# Mutating a minibinder against an aldose 1-epimerase family protein

The target is an aldose 1-epimerase family protein from Verrucomicrobiota.

Target sequence: MKFSHCEEQRDDRHLDILIDEENGLRIIVSRLGAELISLARVNEVGAWTGFVYRDNDLSVPSQGWANHATVMGYYLHRLKNGRSLYRGREIKGGNHGFLRSKTWHFVGSTIEGSGASLKYRITPQDFSPTEYPLKVSVDLTYTIDLNKVSVLFEFRNDDPELTAHVAFGLHPGFAATSFETFRLQMPPGCYRRHFSPGDYLSGETRDFDFPGGEMPFPRNELPGSCILEFVDVPLREFCYVDPPSGRWVSVDLTGVPYLTLWSDGGPFLCIEPCWGLTDHHEQRAFEDKEGIHTISPGGELRTSFGMTPQLASCD

Starting binder: MRRRFRRLFRLFLRLLRRQYLKVRRAIKKVLRKGGRNTKRVTRGLIEWFFKFVRFELAAFLHRVRR

In silico complex, binder last:
């Protein structure tokens, strides 16, 4: 049992660093957006090898995607024209919602047996009615247990009468040597692909039975996103590999209804657990969005996914 | 040196057991549901387990060389 937590102020960012010293696994979370900016393992020379895109790099890139693992909510991806109607009331916002733009309250760290965690909170005091008009709070917990990093979402609807509606997810970009070197192994089952020309759903879908193996999508489709629904996938565990660097990540999507795969052509692949979908071209009321999740009055929604980074022997 | 090896090996075995139980549950679910894809999906899950074993073994060997 050798966990450590320390805080670091790096320029204008307040960071939490959590390390499993015994197994050589580190996460770094920025309180701005509760973003996982680093997922790393100790390599054979005692240095940290990062697994997320631009791992532990807070500089502003001149080109390409600027994030590491953006937290999305209380909607994900896009609202058409930056707005939607929710119970007749207009909400407004940019890509991926407002959670990523807030400084989250740090609830605390815990160290227990074989695991340790960092917990963050957003409450209705942290956003405006034009961002979201109901009293919904969220806790986000990152937990290291053995070699796995789990990300737990816990929503609470404090409204005594109204059902709340949310969509959310994480946007982790896994680093690669190049756009051409990564591989994604997908489990067997029945998938539904949702097509989103111009970043909104067209309503076109395609079901396919997959025997398991390397993702069946050309890489040139990744900039337009590949959005997958798990119609009947008994084991929702994906395996990301970048052979030249020896980076391997198992992504556990148990209980996750949708997966988005994306890259801008940079040296990374985003493997995004999604609880919901982007907007349709023919926008619906927010409460009627396809894939939207509900929370009964006074109720909760609790769900998670996991990442297990490993270095394979390639040298 | 033997103590570090044993610790890493126990961790490796624990991860394999966890994965085996996940795969076993998935296969049981497929068999209970039945249908035209049962055989193909079951075979895919077994192959997936062995891919996992290969990756975890490589990661284990990488760590014990350190």
């Amino acid at each position: 049992m050798k966990f450590s937590h320390c805080e670091e102020q790096r320029d204008d960012r307040h960071l939490d660093i959590l390390i499993d010293e015994e197994n050589g696994l580190r996460i770094i979370v920025s309180r701005l957006g509760a973003e996982l900016i680093s997922l790393a393992r100790v390599n054979e020379v005692g240095a940290w090898t990062g697994f997320v895109y631009r791992d532990n790099d807070l500089s502003v890139p001149s080109q390409g995607w600027a994030n590491h693992a953006t937290v999305m909510g209380y909607y994900l991806h896009r609202l058409k024209n930056g707005r939607s109607l929710y119970r007749g009331r207009e909400i407004k916002g940019g890509n991926h919602g407002f959670l990523r733009s807030k400084t989250w309250h740090f609830v605390g760290s815990t160290i227990e047996g074989s695991g340790a965690s960092l917990k963050y909170r957003i409450t209705p005091q942290d956003f405006s009615p034009t961002e979201y008009p109901l009293k919904v709070s969220v806790d986000l917990t990152y937990t290291i247990d053995l070699n796995k990093v789990s990300v737990l979402f816990e929503f609470r609807n404090d409204d005594p009468e109204l059902t709340a509606h949310v969509a959310f997810g994480l946007h982790p970009g896994f680093a690669a040597t190049s756009f051409e070197t990564f591989r994604l192994q997908m489990p067997p089952g029945c998938y539904r692909r949702h097509f989103s020309p111009g970043d909104y759903l067209s309503g076109e879908t395609r079901d396919f039975d997959f025997p398991g193996g390397e993702m069946p999508f050309p890489r040139n489709e990744l900039p337009g996103s590949c959005i997958l629904e798990f119609v009947d996938v008994p084991l929702r565990e994906f395996c990301y590999v970048d052979p030249p660097s020896g980076r391997w990540v198992s992504v556990d999507l148990t209980g996750v209804p949708y997966l988005t795969l994306w890259s801008d052509g940079g040296p990374f692949l985003c493997i995004e657990p999604c609880w919901g979908l982007t907007d349709h071209h023919e926008q619906r009321a927010f409460e009627d969005k396809e894939g939207i999740h509900t929370i009964s009055p006074g109720g909760e929604l609790r769900t998670s996914f996991g990442m297990t980074p490993q270095l394979a022997s390639c040298d | 040196m033997r103590r570090r090896f044993r610790r890493l090996f126990r961790l490796f075995l624990r991860l394999l057991r966890r994965q085996y139980l996940k795969v076993r549950r998935a296969i049981k679910k497929v068999l209970r549901k039945g249908g035209r894809n049962t055989k193909r999906v079951t075979r895919g899950l077994i192959e997936w387990f062995f891919k996992f074993v290969r990756f975890e073994l490589a990661a284990f060997l990488h760590r014990v060389r350190r």

Every structure here is predicted, and each verdict on binding is computed from those structures rather than measured.

## Opposite ends of the interface

The first candidate puts tyrosine in place of Arg40, a residue on the binder's second helix that only grazes the target's Pro211. By the model, binding is about as likely as before, so the starting binder remains the working design. The ring lies against the target's Asp209, Phe210 and Pro211, but the added contact brings no evident benefit.

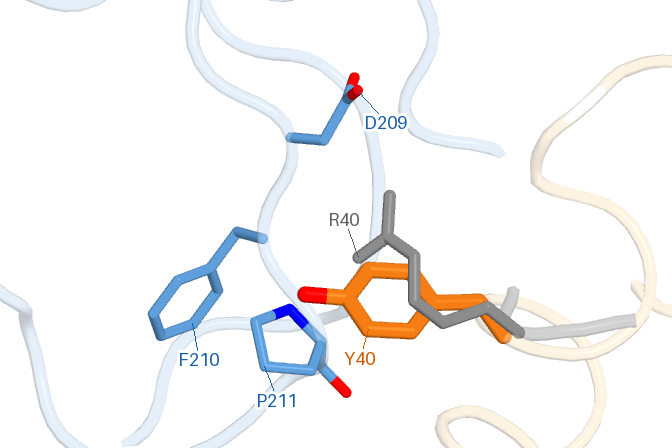
Tyrosine (orange) in place of Arg40 (gray), with the target's Asp209, Phe210 and Pro211 in blue. Throughout, dashed lines are the polar contacts of just the one model drawn; the text follows the consensus of the predictions, so the two can differ.

On the first helix, the next candidate has phenylalanine in place of Leu11, which rests on the target's Leu146. The model finds it less likely to bind, and leucine stays. The ring reaches the target's Met1, Asn23 and Asn147 as well as Leu146, but among other shifts, the binder's Arg7 loses its hydrogen bond to Asn23. The bulkier side chain may disturb how this end of the helix sits.

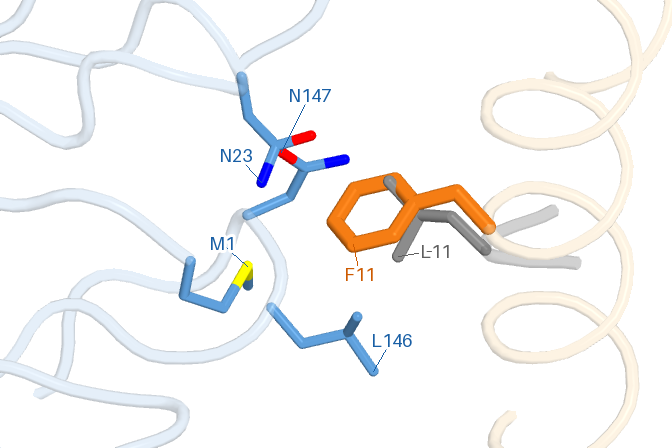
Phenylalanine in place of Leu11, with the target's Met1, Asn23, Leu146 and Asn147.

## The target's strands and the Pro234 loop

Leucine in place of Phe55 removes a second-helix ring that contacts Cys239, Val241 and Trp248 on the target's strands. This candidate is more likely to bind, by the model, and becomes the working design. Leucine keeps only the Trp248 contact, so the contacts alone do not explain the gain. Perhaps a nonaromatic side chain fits here more easily than a rigid ring.

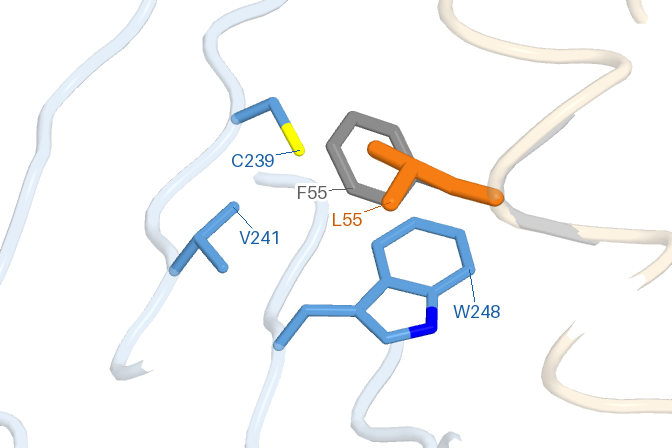
Leucine in place of Phe55, with the target's Cys239, Val241 and Trp248.

Next comes asparagine in place of Ala26, whose methyl group on the first helix meets the target's Pro234. Predicted binding becomes far less likely, and the mutation is dropped. The model cannot place this binder with confidence, leaving no new contacts to interpret. A larger, polar side chain plausibly suits this close, nonpolar contact poorly.

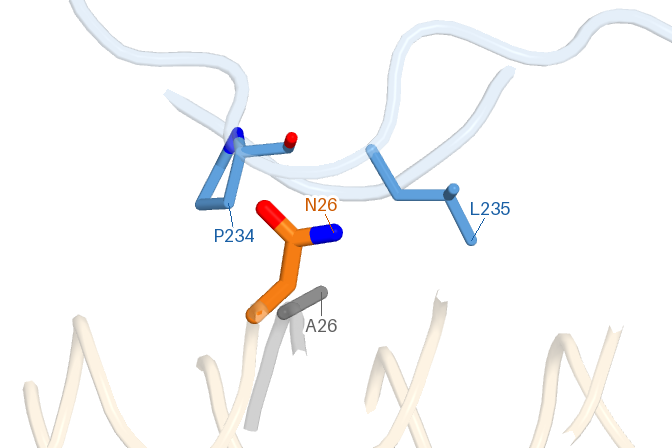
Asparagine in place of Ala26, with the target's Pro234 and Leu235.

Another candidate carries phenylalanine in place of Ala59, which sits on the second helix against the target's Gln310. It is far less likely to bind in the model's estimate, so alanine is kept. The ring touches the target's Trp248, Gln310, Leu311 and Ala312. Farther away, the binder's Arg7 loses a hydrogen bond to the backbone of target Glu22, and its Trp48 leaves target Leu235. These distant losses suggest that the ring acts as a wedge and shifts the binder.

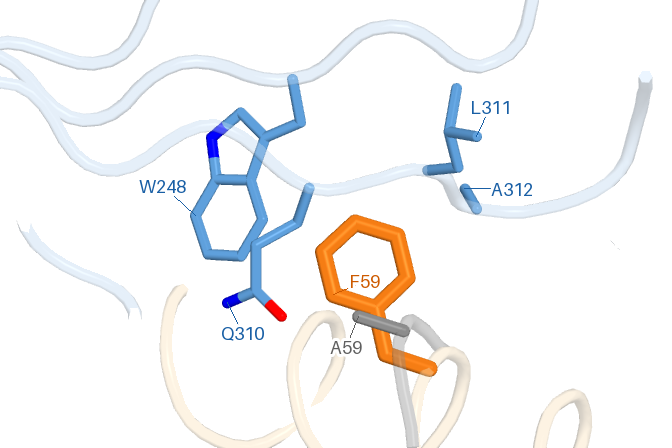
Phenylalanine in place of Ala59, with the target's Trp248, Gln310, Leu311 and Ala312.

Two turns back along that helix, arginine goes in place of Phe52, which leans on the target's Trp248. The model judges binding more likely, and the working design now carries Arg52 alongside Leu55. Arginine still lies against Trp248, and it adds a salt bridge to the target's Glu237 and a hydrogen bond to its Ser250. Its long stem and charged tip seem to suit this mixed aromatic and polar patch, even though the binder's Glu56 loses its hydrogen bond to target Gln310.

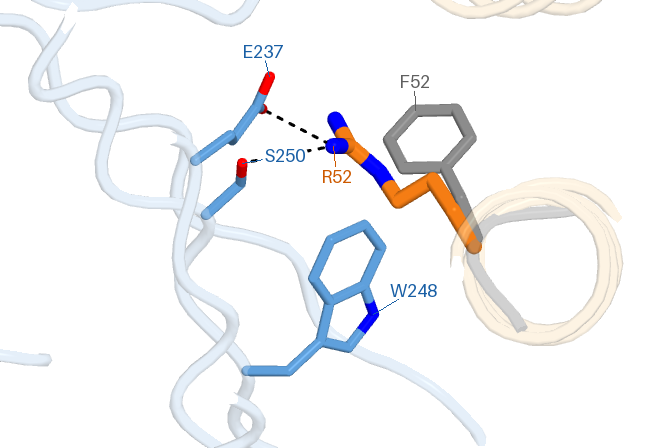
Arginine in place of Phe52, with the target's Glu237, Trp248 and Ser250.

## Around the target's Asp209

Near the start of the second helix, lysine in place of Asn37 changes a residue that hydrogen-bonds to the target's Asp209. The modelled likelihood of binding hardly moves, and asparagine stays. Lysine lies against the same aspartate and forms a salt bridge with it, probably trading one polar interaction for another of similar worth.

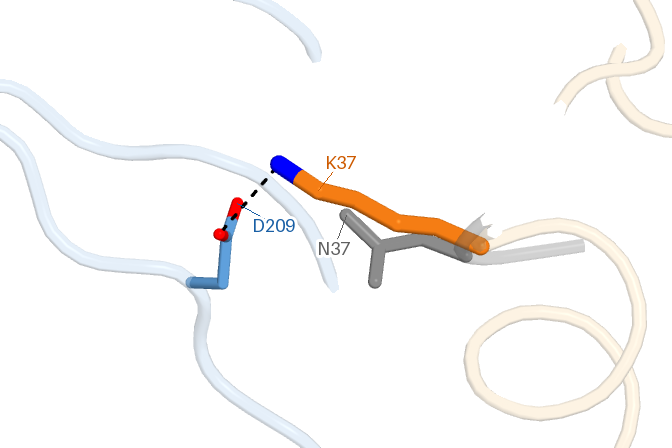
Lysine in place of Asn37, with the target's Asp209.

One turn along, a candidate has tyrosine in place of Val41, which touches the target's Pro188 and Pro234. This one is predicted to be more likely to bind, and Tyr41 joins the working design. Tyrosine gives up Pro234 but covers the target's Pro188, Gly189 and Asp209, with hydrogen bonds to Asp209 and to the backbone of Gly189 and Cys190. The binder's Lys29 now meets Pro234. The likely advantage is a ring that covers surface while carrying a hydroxyl to polar partners that valine cannot use.

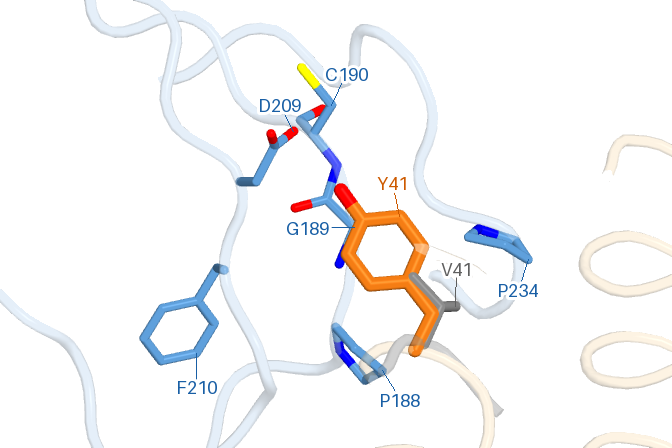
Tyrosine in place of Val41, with the target's Pro188, Gly189, Cys190, Asp209, Phe210 and Pro234.

## The target's tail and its Pro188 and Pro211 loops

Asparagine in place of His62 alters the far end of the second helix, where histidine contacts the target's Glu44, Leu311 and Ala312. The model sees binding as about equally likely, so histidine remains. Asparagine keeps Ala312 and hydrogen-bonds to the Leu311 backbone, which may offset the packing it loses.

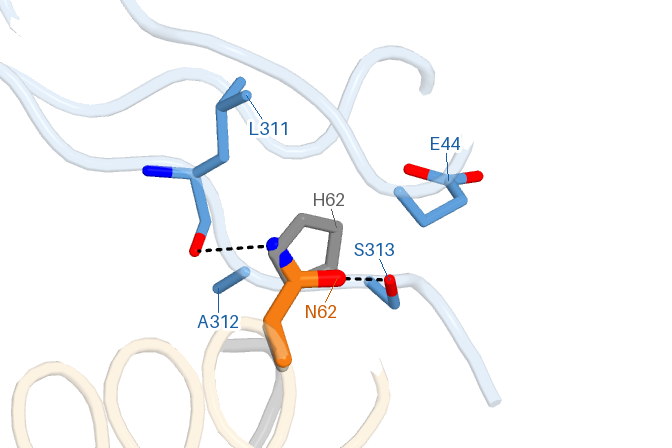
Asparagine in place of His62, with the target's Glu44, Leu311, Ala312 and Ser313.

The following candidate puts leucine in place of Gly44, where the binder's second helix just brushes the target's Pro188 and Pro211. Binding is far less likely, by the model, and glycine is retained. Leucine presses on both prolines and some contacts appear elsewhere, but the binder's Asn37 loses target Asp209 and its Lys29 loses target Pro234. Having no side chain may be what lets the helix lie close here.

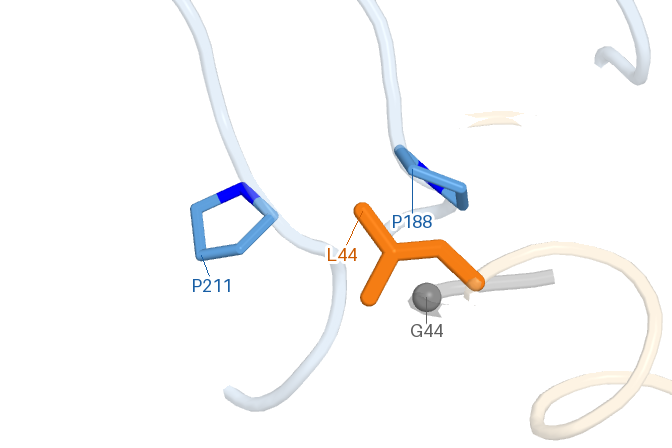
Leucine in place of Gly44, with the target's Pro188 and Pro211.

Near the binder's C terminus, lysine goes in place of Arg65, which scarcely reaches the target's Ser313. The predicted chance of binding is much the same, and the working design is unchanged. Lysine finds no consistent partner, as might be expected of a position at the fringe of the interface.

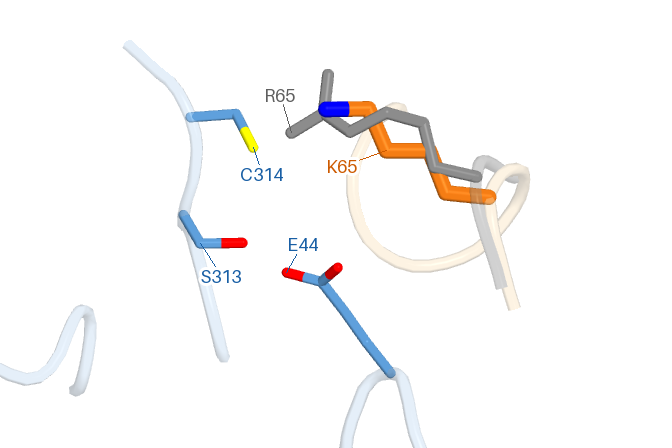
Lysine in place of Arg65, with the target's Glu44, Ser313 and Cys314.

## The target's Glu22 loop and Trp248 patch

Phenylalanine in place of Arg7 replaces a first-helix residue that forms a salt bridge with the target's Glu22 and a hydrogen bond with its Asn23. By the model, this candidate is about as likely to bind as the working design, which keeps arginine. The ring rests on the target's Met1 and Asn23, and the binder's Glu56 regains its hydrogen bond to target Gln310. Together these may compensate for the lost polar contacts.

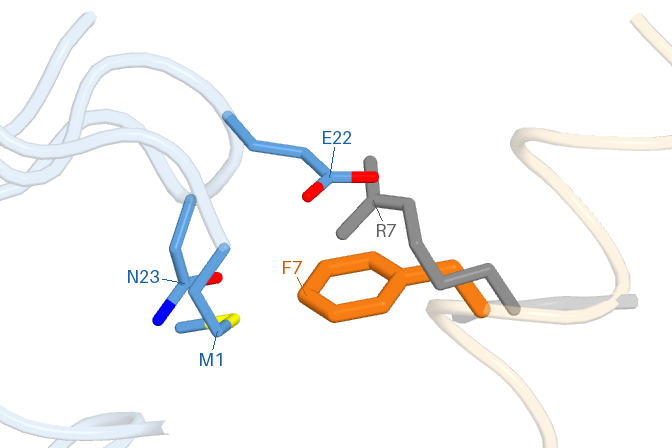
Phenylalanine in place of Arg7, with the target's Met1, Glu22 and Asn23.

Glutamate in place of Arg7 reverses the charge facing those same Glu22 and Asn23 partners. Again the model finds binding about as likely, and arginine stays. The new acid sits near the negative Glu22, while at the other end the binder's Arg65 gains a salt bridge to target Asp315. Both mutations at position 7 suggest that its original salt bridge contributes little.

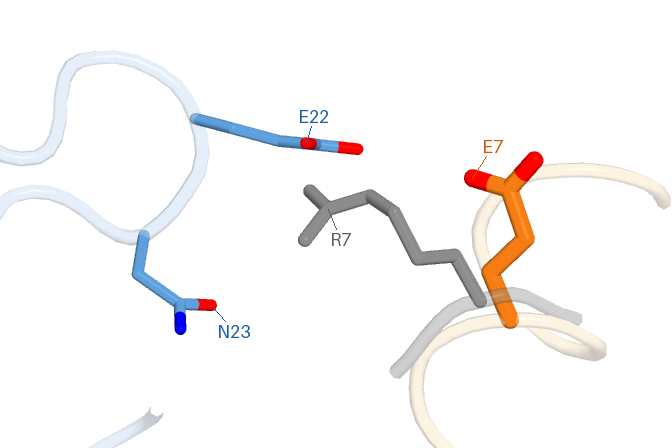
Glutamate in place of Arg7, with the target's Glu22 and Asn23.

Back on the second helix, methionine goes in place of Leu55, which touches the target's Trp248. The computed likelihood of binding holds about level, so leucine stays. Methionine reaches both Trp248 and the target's Cys239. Since phenylalanine also touched Cys239, its drawback was probably the ring's size or rigidity rather than that contact.

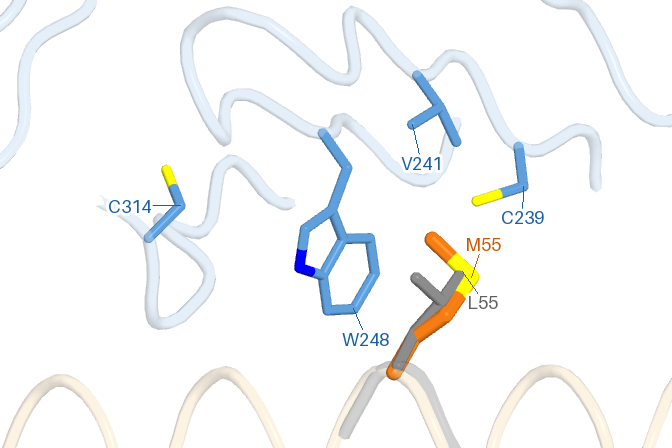
Methionine in place of Leu55, with the target's Cys239, Val241, Trp248 and Cys314.

## The whole interface

The best design combines tyrosine in place of Val41, arginine in place of Phe52 and leucine in place of Phe55. By the model, it is far more likely to bind than the starting binder, and its interface is predicted with confidence.

Final binder: MRRRFRRLFRLFLRLLRRQYLKVRRAIKKVLRKGGRNTKRYTRGLIEWFFKRVRLELAAFLHRVRR

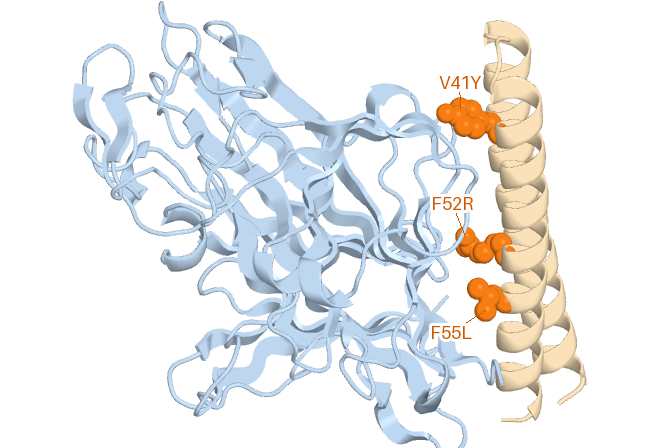
The final complex, with the target pale blue, the binder pale orange and the mutated side chains Tyr41, Arg52 and Leu55 as orange spheres.

The predictions favor a second helix matched to the target's mixed surface. Position 41 does well with a ring that can also hydrogen-bond near the target's Gly189 and Asp209. Position 52 benefits from a long, positive side chain spanning the target's Trp248 and Glu237, and position 55 prefers leucine or methionine to phenylalanine. The binder's Leu45 and Trp48 supply further packing, and its Lys22 and Lys33 pair with target acids, though no candidate tests their importance.

Binder positions 7, 37, 40, 62 and 65 tolerate the substitutions tried without a predicted gain. The predictions favor keeping Ala26, Gly44 and Ala59 small and keeping leucine over phenylalanine at position 11. Extra bulk at those sites is the thing to avoid, even when it touches more of the target.